The target is a heavy-metal-associated (HMA) domain, a small fold best known for carrying metal ions on a pair of cysteines. The site lies around that pair, where a loop runs into a helix, and extends onto neighboring loops. The binder is a helical miniprotein of 91 residues.

Target sequence: MIGGTVFQVTGMTCSHCEASVEKAVSAIDGIKAVKANASKGEIKVKGDLTEEVVKKIKEAVSEAGFSVKD

Starting binder: SMEEAFAEAVVSSFTPSDQEDVKSELLRFARRESGVEINEEKLEEVIREHLKDFAKNAKEKGMTPKEAARKFKEIVKKHPGTRRAIIAAAQ

Co-folded model of the target and the binder:
Amino acid sequence: MIGGTVFQVTGMTCSHCEASVEKAVSAIDGIKAVKANASKGEIKVKGDLTEEVVKKIKEAVSEAGFSVKD
Amino acid sequence: SMEEAFAEAVVSSFTPSDQEDVKSELLRFARRESGVEINEEKLEEVIREHLKDFAKNAKEKGMTPKEAARKFKEIVKKHPGTRRAIIAAAQ
Repeated sequence: MIGGTVFQVTGMTCSHCEASVEKAVSAIDGIKAVKANASKGEIKVKGDLTEEVVKKIKEAVSEAGFSVKD
Repeated sequence: SMEEAFAEAVVSSFTPSDQEDVKSELLRFARRESGVEINEEKLEEVIREHLKDFAKNAKEKGMTPKEAARKFKEIVKKHPGTRRAIIAAAQ
């Protein structure tokens, strides 16, 4: 389960939004890389994405002021 | 370009009432969150810039310009991260 995983994220409208989400998600232990794309409304995350890490990703995005789509 | 033409159509579909609604939401949010006073004319300019950036997403998702304008207003109202990004650019 290692490699890029795509999450759909609502609310990102610009590069400042991308940077905010990337900063929040990259701080999580187990994350190797994150790239946000506001034009597509998604983030791509690389790392050891256990269920607990995925939960932390969703929480970090929410705390940054955006939303992961189910 | 086709992207620029679509973005201008979205801006044209974003009515003066939409602009005032979004501006008022952002001014209220900025005062509540950080106590910052923002120049209204600058904020109006930044709102239009963010709307043009959003238009790229809207075009990729197949929205009409009117749908994109309405969705942008909804996104600003629903997402504090969006509001913070616009406010930061207006400072």

All structures here are computed, and every verdict on binding is a prediction drawn from a modelled interface rather than a measurement.

At the start, binder His79, Pro80, Gly81, Thr82 and Arg84 lie against two target stretches, Thr10 to Thr13 and Ala64 to Phe66. Binder Ile75 touches target Gly11, while His50 and Asn57, on the binder's third helix, reach target Cys14 and Ser39. Each trial makes one or more replacements in the parent, the best binder so far, and is judged against it.

Trial 1 changes His79 to Ile, and the modelled variant is seemingly a weaker binder. His79, in the loop before the fifth helix, rests against target Thr10, Gly11 and Phe66. With isoleucine, the complex cannot be placed reliably. A flat ring may suit this patch better than a branched aliphatic group.

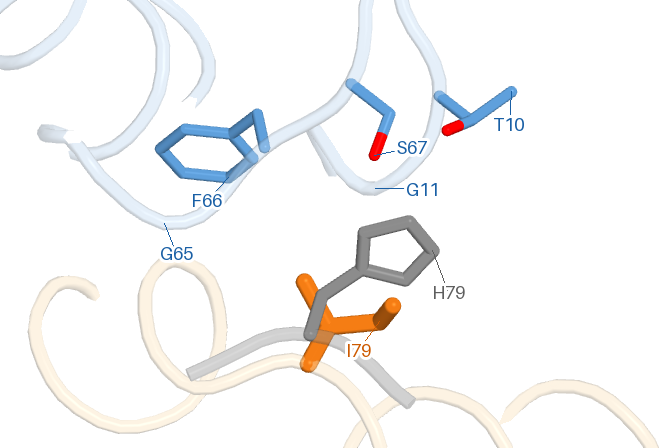
His79 to Ile near target Thr10, Gly11 and Phe66, with the old side chain in gray, the new one in orange and target residues in blue. These views use one predicted model apiece and draw its polar contacts as dashes; the description keeps to bonds found in a majority of the models.

Trial 2 combines Asp53 to Glu, Lys56 to Ile and His79 to Arg, for a predicted loss in affinity. On the third helix, Asp53 only grazes target Thr13 and Cys14, and Lys56 grazes target Ser39. The variant has no dependable binding arrangement. Losing the ring at 79 again is a plausible cause, though the other replacements may contribute.

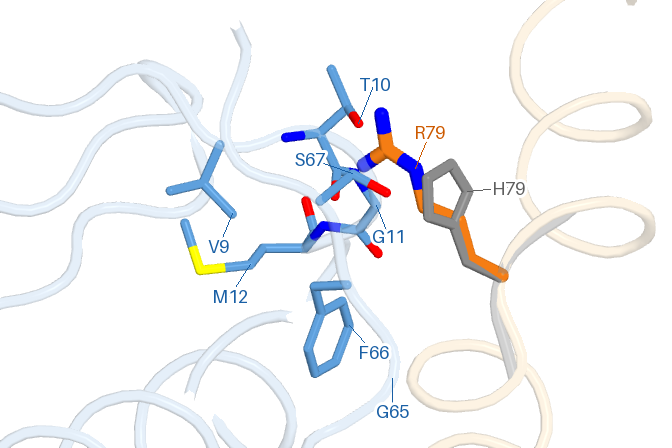
His79 to Arg, laid onto the parent's pose, near target Thr10, Gly11 and Phe66.

For trial 3, Thr82 to Pro, the short version is likely no change in binding. Thr82, early in the fifth helix, hydrogen-bonds to the backbone of target Gly11 and touches target Thr13. Proline gives up that bond but fits against target Gly11, Thr13 and Phe66. Binder Phe54 and Ile75 also reach target Thr13, while Asn57 loses its bond to target Ser39 and His79 leaves target Phe66. Gains and losses appear to cancel, and the parent stays.

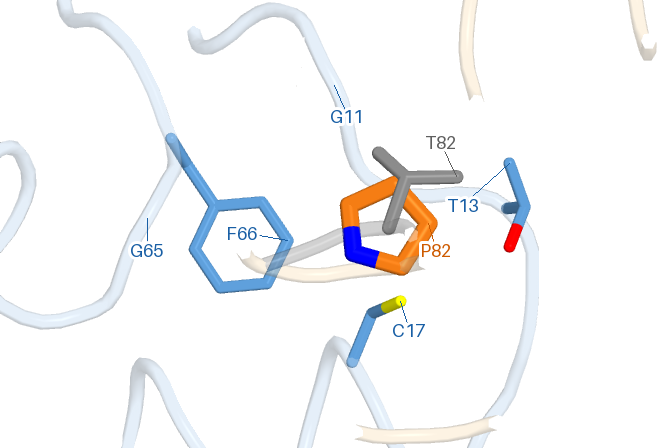
Thr82 to Pro among target Gly11, Thr13 and Phe66.

In trial 4, the set of Glu60 to Asn, Gly81 to Thr and Arg84 to Tyr likely disfavors complex formation. Glu60 only brushes target Lys40, but Gly81 makes a backbone-to-backbone hydrogen bond with target Gly65, and Arg84 bonds to the backbone of target Ala64. No convincing complex emerges. A side chain at 81 could crowd the close approach of the two backbones, and tyrosine lacks arginine's flexible reach, but neither effect is isolated.

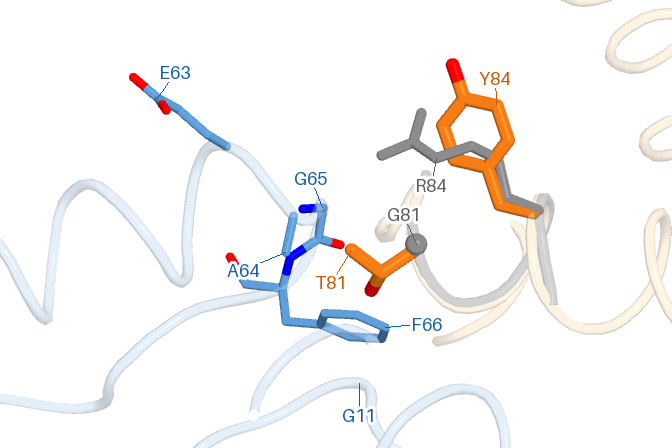
Gly81 to Thr and Arg84 to Tyr, laid onto the parent's pose, near target Ala64 and Gly65.

Trial 5 brings Asp53 to Tyr, Asn57 to Asp and Pro80 to Ile, with predicted affinity retained from the parent. The large Tyr53 spreads across target Thr13, Cys14, Ala38 and Ser39. Asp57 bonds to target Ser39 through its backbone and touches target Lys40, and Ile80 covers target Gly65 as proline did. A few neighbors gain contacts, but binder Arg84 loses its bond to target Ala64. More contact need not mean better predicted binding, and the set is not kept.

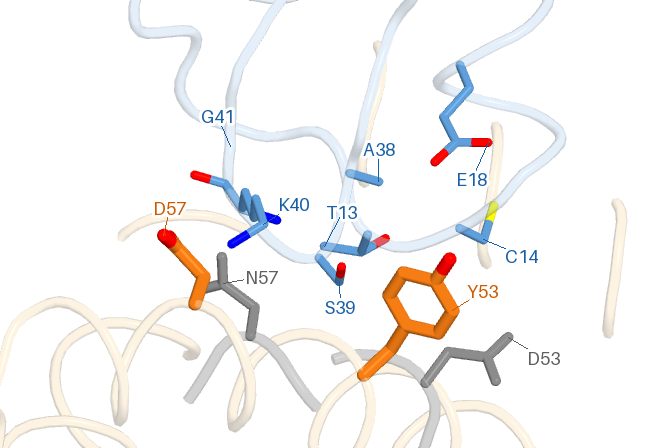
Asp53 to Tyr and Asn57 to Asp near target Thr13, Cys14, Ser39 and Lys40.

The likely effect of trial 6, His79 to Tyr with Thr82 to Pro and Ala85 to Thr, is that binding gets stronger. Tyr79 keeps a ring against target Thr10, Gly11 and Phe66 and adds a hydrogen bond to Thr10. Pro82 sits as it did before. Further along the fifth helix, Thr85 meets target His16 and Cys17, which alanine scarcely reached. Binder Asn57 shifts its hydrogen bond from target Ser39 to the backbone of target Thr13, Glu60 bonds to Ser39 instead, and His50 leaves target Cys14. Since proline alone was neutral, the gain presumably needs at least one of the other two replacements. All three enter the parent.

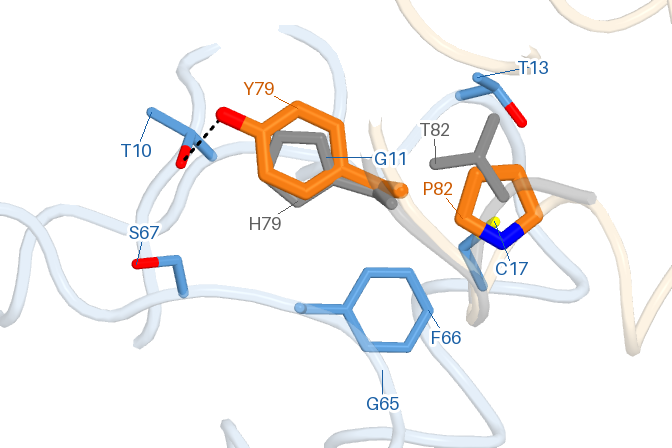
His79 to Tyr and Thr82 to Pro near target Thr10, Gly11, Thr13 and Phe66.

Trial 7 changes Phe54 to His, and in the modelled complex this is seemingly a much stronger binder. Phe54, on the third helix, simply leans on target Thr13. Histidine preserves that contact and adds a hydrogen bond to the same residue's backbone. Loops often expose backbone groups that need partners, which a polar ring can supply and phenylalanine cannot. Around it, binder Phe72 reaches target Thr13, His50 reaches target His16, and Pro82 trades target Gly11 for Cys17. His54 is carried forward.

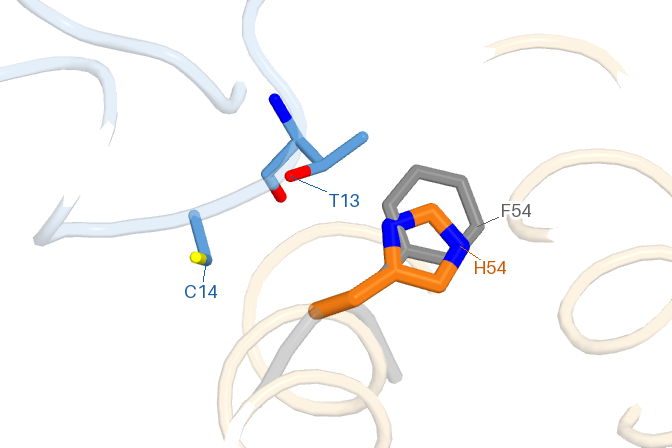
Phe54 to His beside target Thr13 and Cys14.

Trial 8, Lys71 to Glu, gives a computed loss in affinity. Neither side chain at this fourth-helix position makes lasting contact with the target, so the contacts do not explain the result. The charge reversal might act at a distance or within the binder. Lys71 stays.

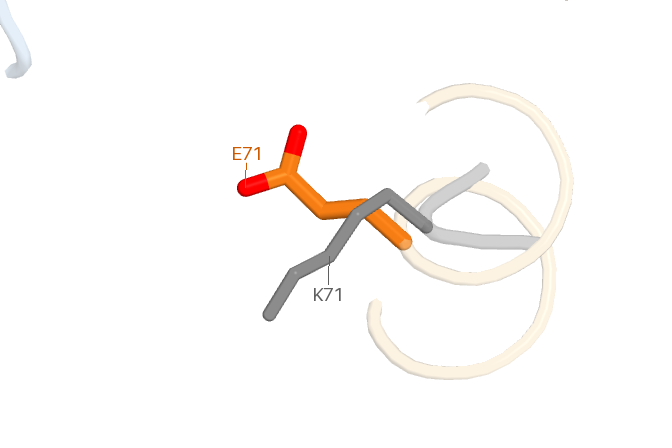
Lys71 to Glu, with no target residue close enough to be drawn.

For trial 9, His50 to Met, Glu60 to Gln and Lys61 to Tyr, the short version is likely much worse binding. All three lie on the third helix. Met50 still touches target His16, and Tyr61 extends lysine's contact with target Ser39 to Lys40. Gln60, however, loses the hydrogen bond to Ser39, and binder Asn57 and Arg84 lose their bonds to the backbones of target Thr13 and Ala64. The added bulk seems a poor exchange for these polar links, although no single replacement can be blamed.

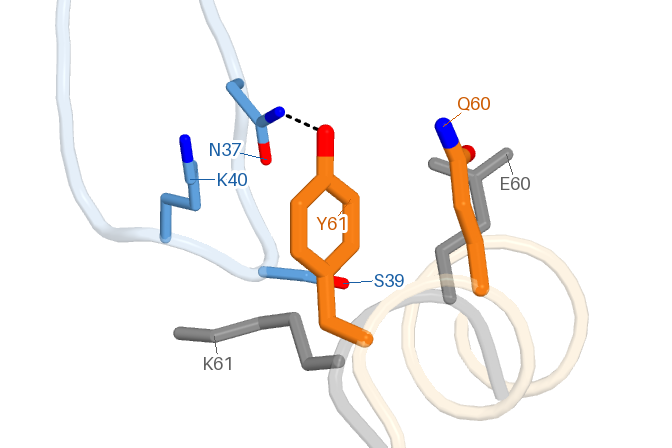
Glu60 to Gln and Lys61 to Tyr near target Ser39 and Lys40, with the parent laid onto the new pose.

In trial 10, Ile75 to Thr likely favors complex formation. Both residues, on the fourth helix, lie against target Gly11 and Thr13, so the contacts alone do not account for the gain. Threonine keeps isoleucine's branching but is smaller and more polar, which may fit better beside exposed loop backbone. Thr75 joins the parent.

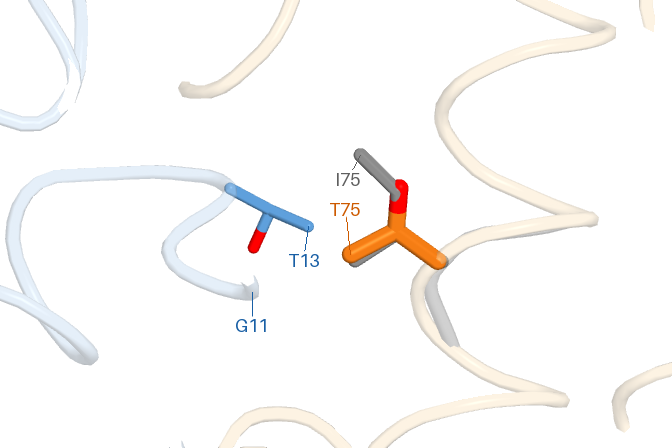
Ile75 to Thr beside target Gly11 and Thr13.

Trial 11 makes Asn57 to Arg, Thr75 to Phe and Arg84 to Glu, and predicted affinity is greatly diminished. In the parent, Asn57 bonds to the backbone of target Thr13, Thr75 sits close to the same loop, and Arg84 bonds to the backbones of target Glu63 and Ala64. The variant finds no trustworthy placement. Arginine and phenylalanine may be too large for their positions, and glutamate cannot donate hydrogen bonds to backbone carbonyls as Arg84 can. Any of these could contribute.

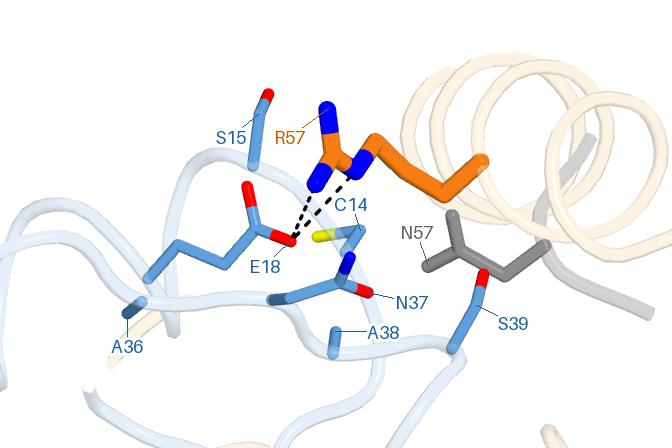
Asn57 to Arg near target Cys14, Ala38 and Ser39.

With Ser24 to Arg in trial 12, binding likely gets neither stronger nor weaker. This second-helix position has no persistent target contact with either residue, so the added charge has no evident partner. The parent is unchanged.

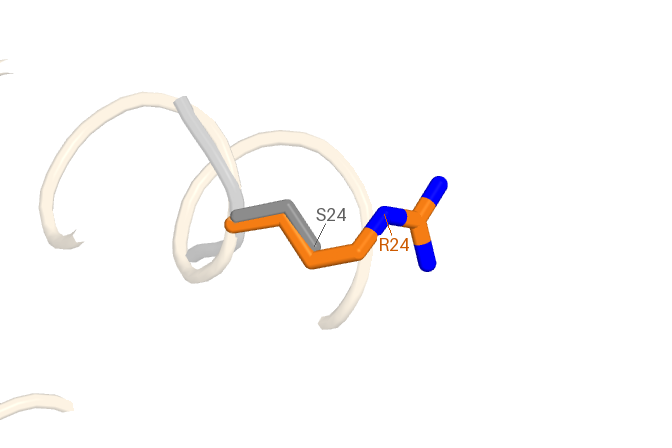
Ser24 to Arg, with no target residue near enough to show.

Trial 13 changes Ser17 to Glu, Gln19 to Met and Lys66 to Glu, and the modelled variant is seemingly no different as a binder. The first two are on the binder's second helix and the third on its fourth. None engages the target before or after, and none is kept.

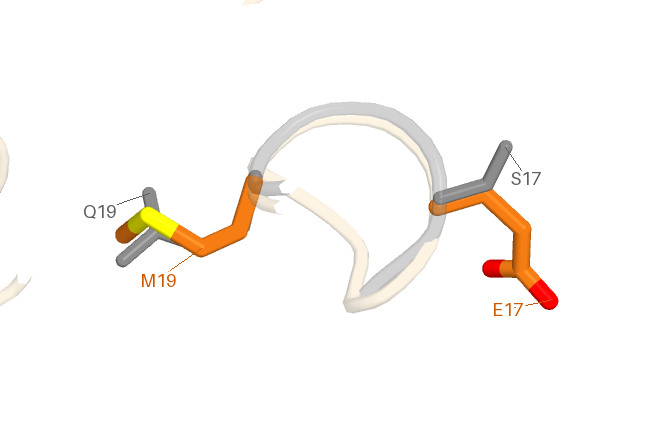
Ser17 to Glu and Gln19 to Met, with no target residue within drawing range.

Trial 14, Lys52 to Arg, Asp53 to Glu and Tyr79 to Phe, gives a large predicted loss in affinity. Position 52 makes no steady contact either way. Asp53 by now touches target Cys14 and bonds to both the side chain and backbone of target Ser15, and glutamate preserves all of this. Phe79 keeps the ring contacts and reaches target Phe66, but has no hydroxyl to bond with target Thr10. Binder His54 also loses its bond to target Thr13, and Phe72 and Pro82 slip off that residue. The missing hydroxyl is a natural suspect, though the longer Glu53 could also disturb its neighbors.

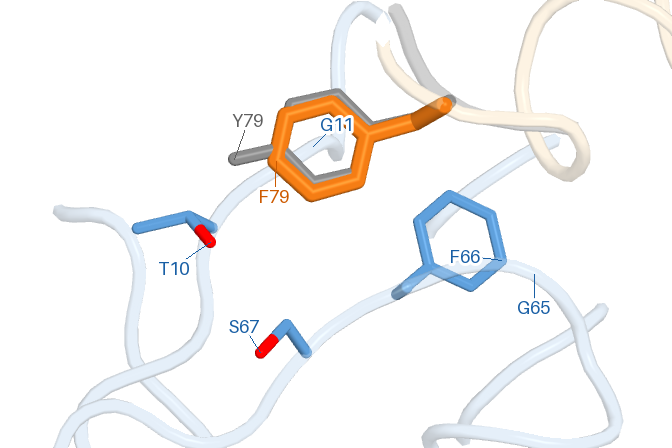
Tyr79 to Phe near target Thr10, Gly11 and Phe66.

For trial 15, Lys66 to Glu alone, the short version is likely no change in binding. This binder position again stays clear of the target. It is the same charge reversal as at 71, so overall charge alone seems unlikely to explain that earlier loss. Lys66 remains.

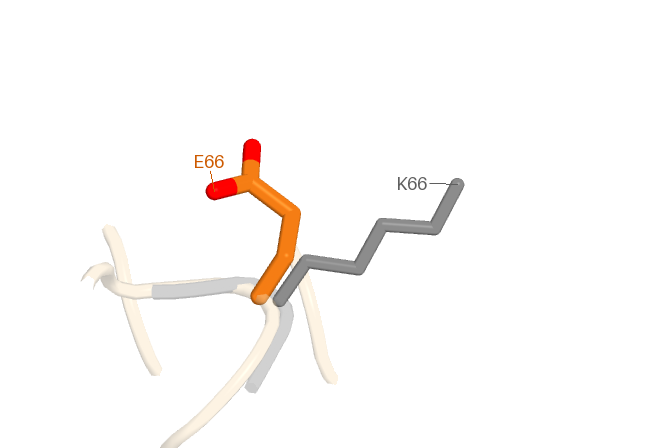
Lys66 to Glu, with no target residue close enough to appear.

In trial 16, the set of Ser12 to Glu, Ile38 to Leu and Lys59 to Leu likely leaves complex formation unaffected. These positions, in the binder's first helix, a loop and the third helix, hold no regular contact with the target before or after. The parent stands.

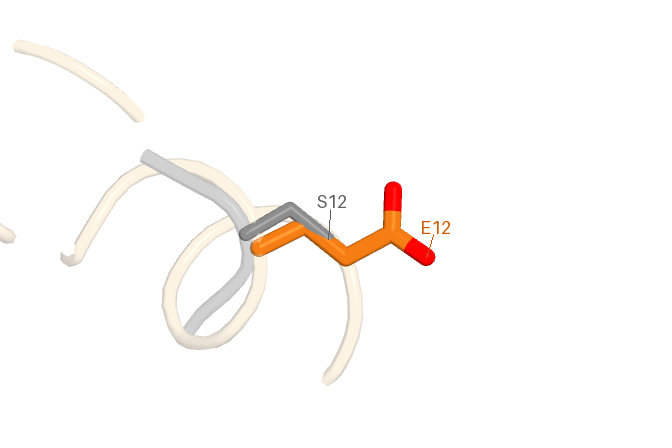
Ser12 to Glu, with no target residue nearby to draw.

Trial 17 combines Lys23 to Met, Lys61 to Asn and Met63 to Leu, and predicted affinity improves over the parent. Binder positions 23, in the second helix, and 63, in a loop, stay off the target. Where Lys61 merely rested on target Ser39, the shorter asparagine hydrogen-bonds to its backbone. That bond is the most visible explanation, though the other replacements may help indirectly. All three are kept.

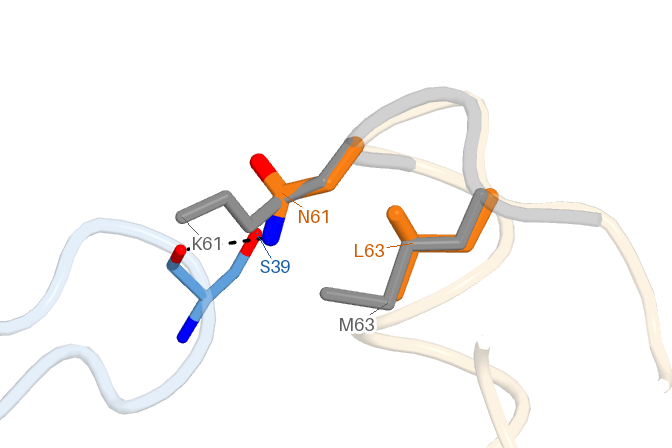
Lys61 to Asn and Met63 to Leu, with target Ser39.

The best design overall carries Met23, His54, Asn61, Leu63, Thr75, Tyr79, Pro82 and Thr85. Its interface is modelled with confidence, and it is predicted to bind far better than the starting binder.

Final binder: SMEEAFAEAVVSSFTPSDQEDVMSELLRFARRESGVEINEEKLEEVIREHLKDHAKNAKENGLTPKEAARKFKETVKKYPGPRRTIIAAAQ

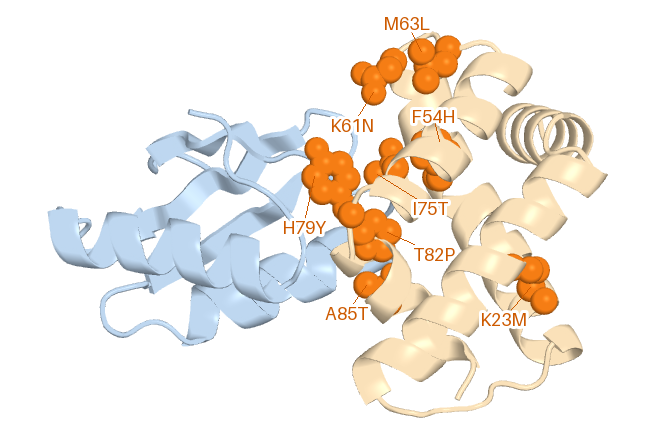
The whole final complex, with the target in pale blue, the binder in pale orange and side chains that differ from the start as orange spheres.

For this target, the predictions favor compact polar side chains that pair with exposed backbone. Along the binder's third helix, His54 and Asn57 bond to target Thr13, Asp53 to target Ser15, and Glu60 and Asn61 to target Ser39. Histidine at 54 and the small threonine at 75 have the clearest support, since each was tested alone.

Across the rest of the interface, the predictions favor a ring with a hydrogen-bonding group at binder position 79, with tyrosine reaching target Thr10. They also support keeping Gly81 against target Gly65 and the donor Arg84 beside target Glu63 and Ala64. Modest side chains, Pro82 and Thr85, cover the area around target Cys17, while binder Phe72 backs target Thr13.

The models argue against losing the ring at 79 and against glutamate at 71. Less certainly, because the replacements came in groups, they argue against dropping the hydroxyl of Tyr79, adding bulk at 57, 75 or 81, and trading hydrogen bonds for broader nonpolar contact. Most replacements away from the interface leave predicted binding where it was.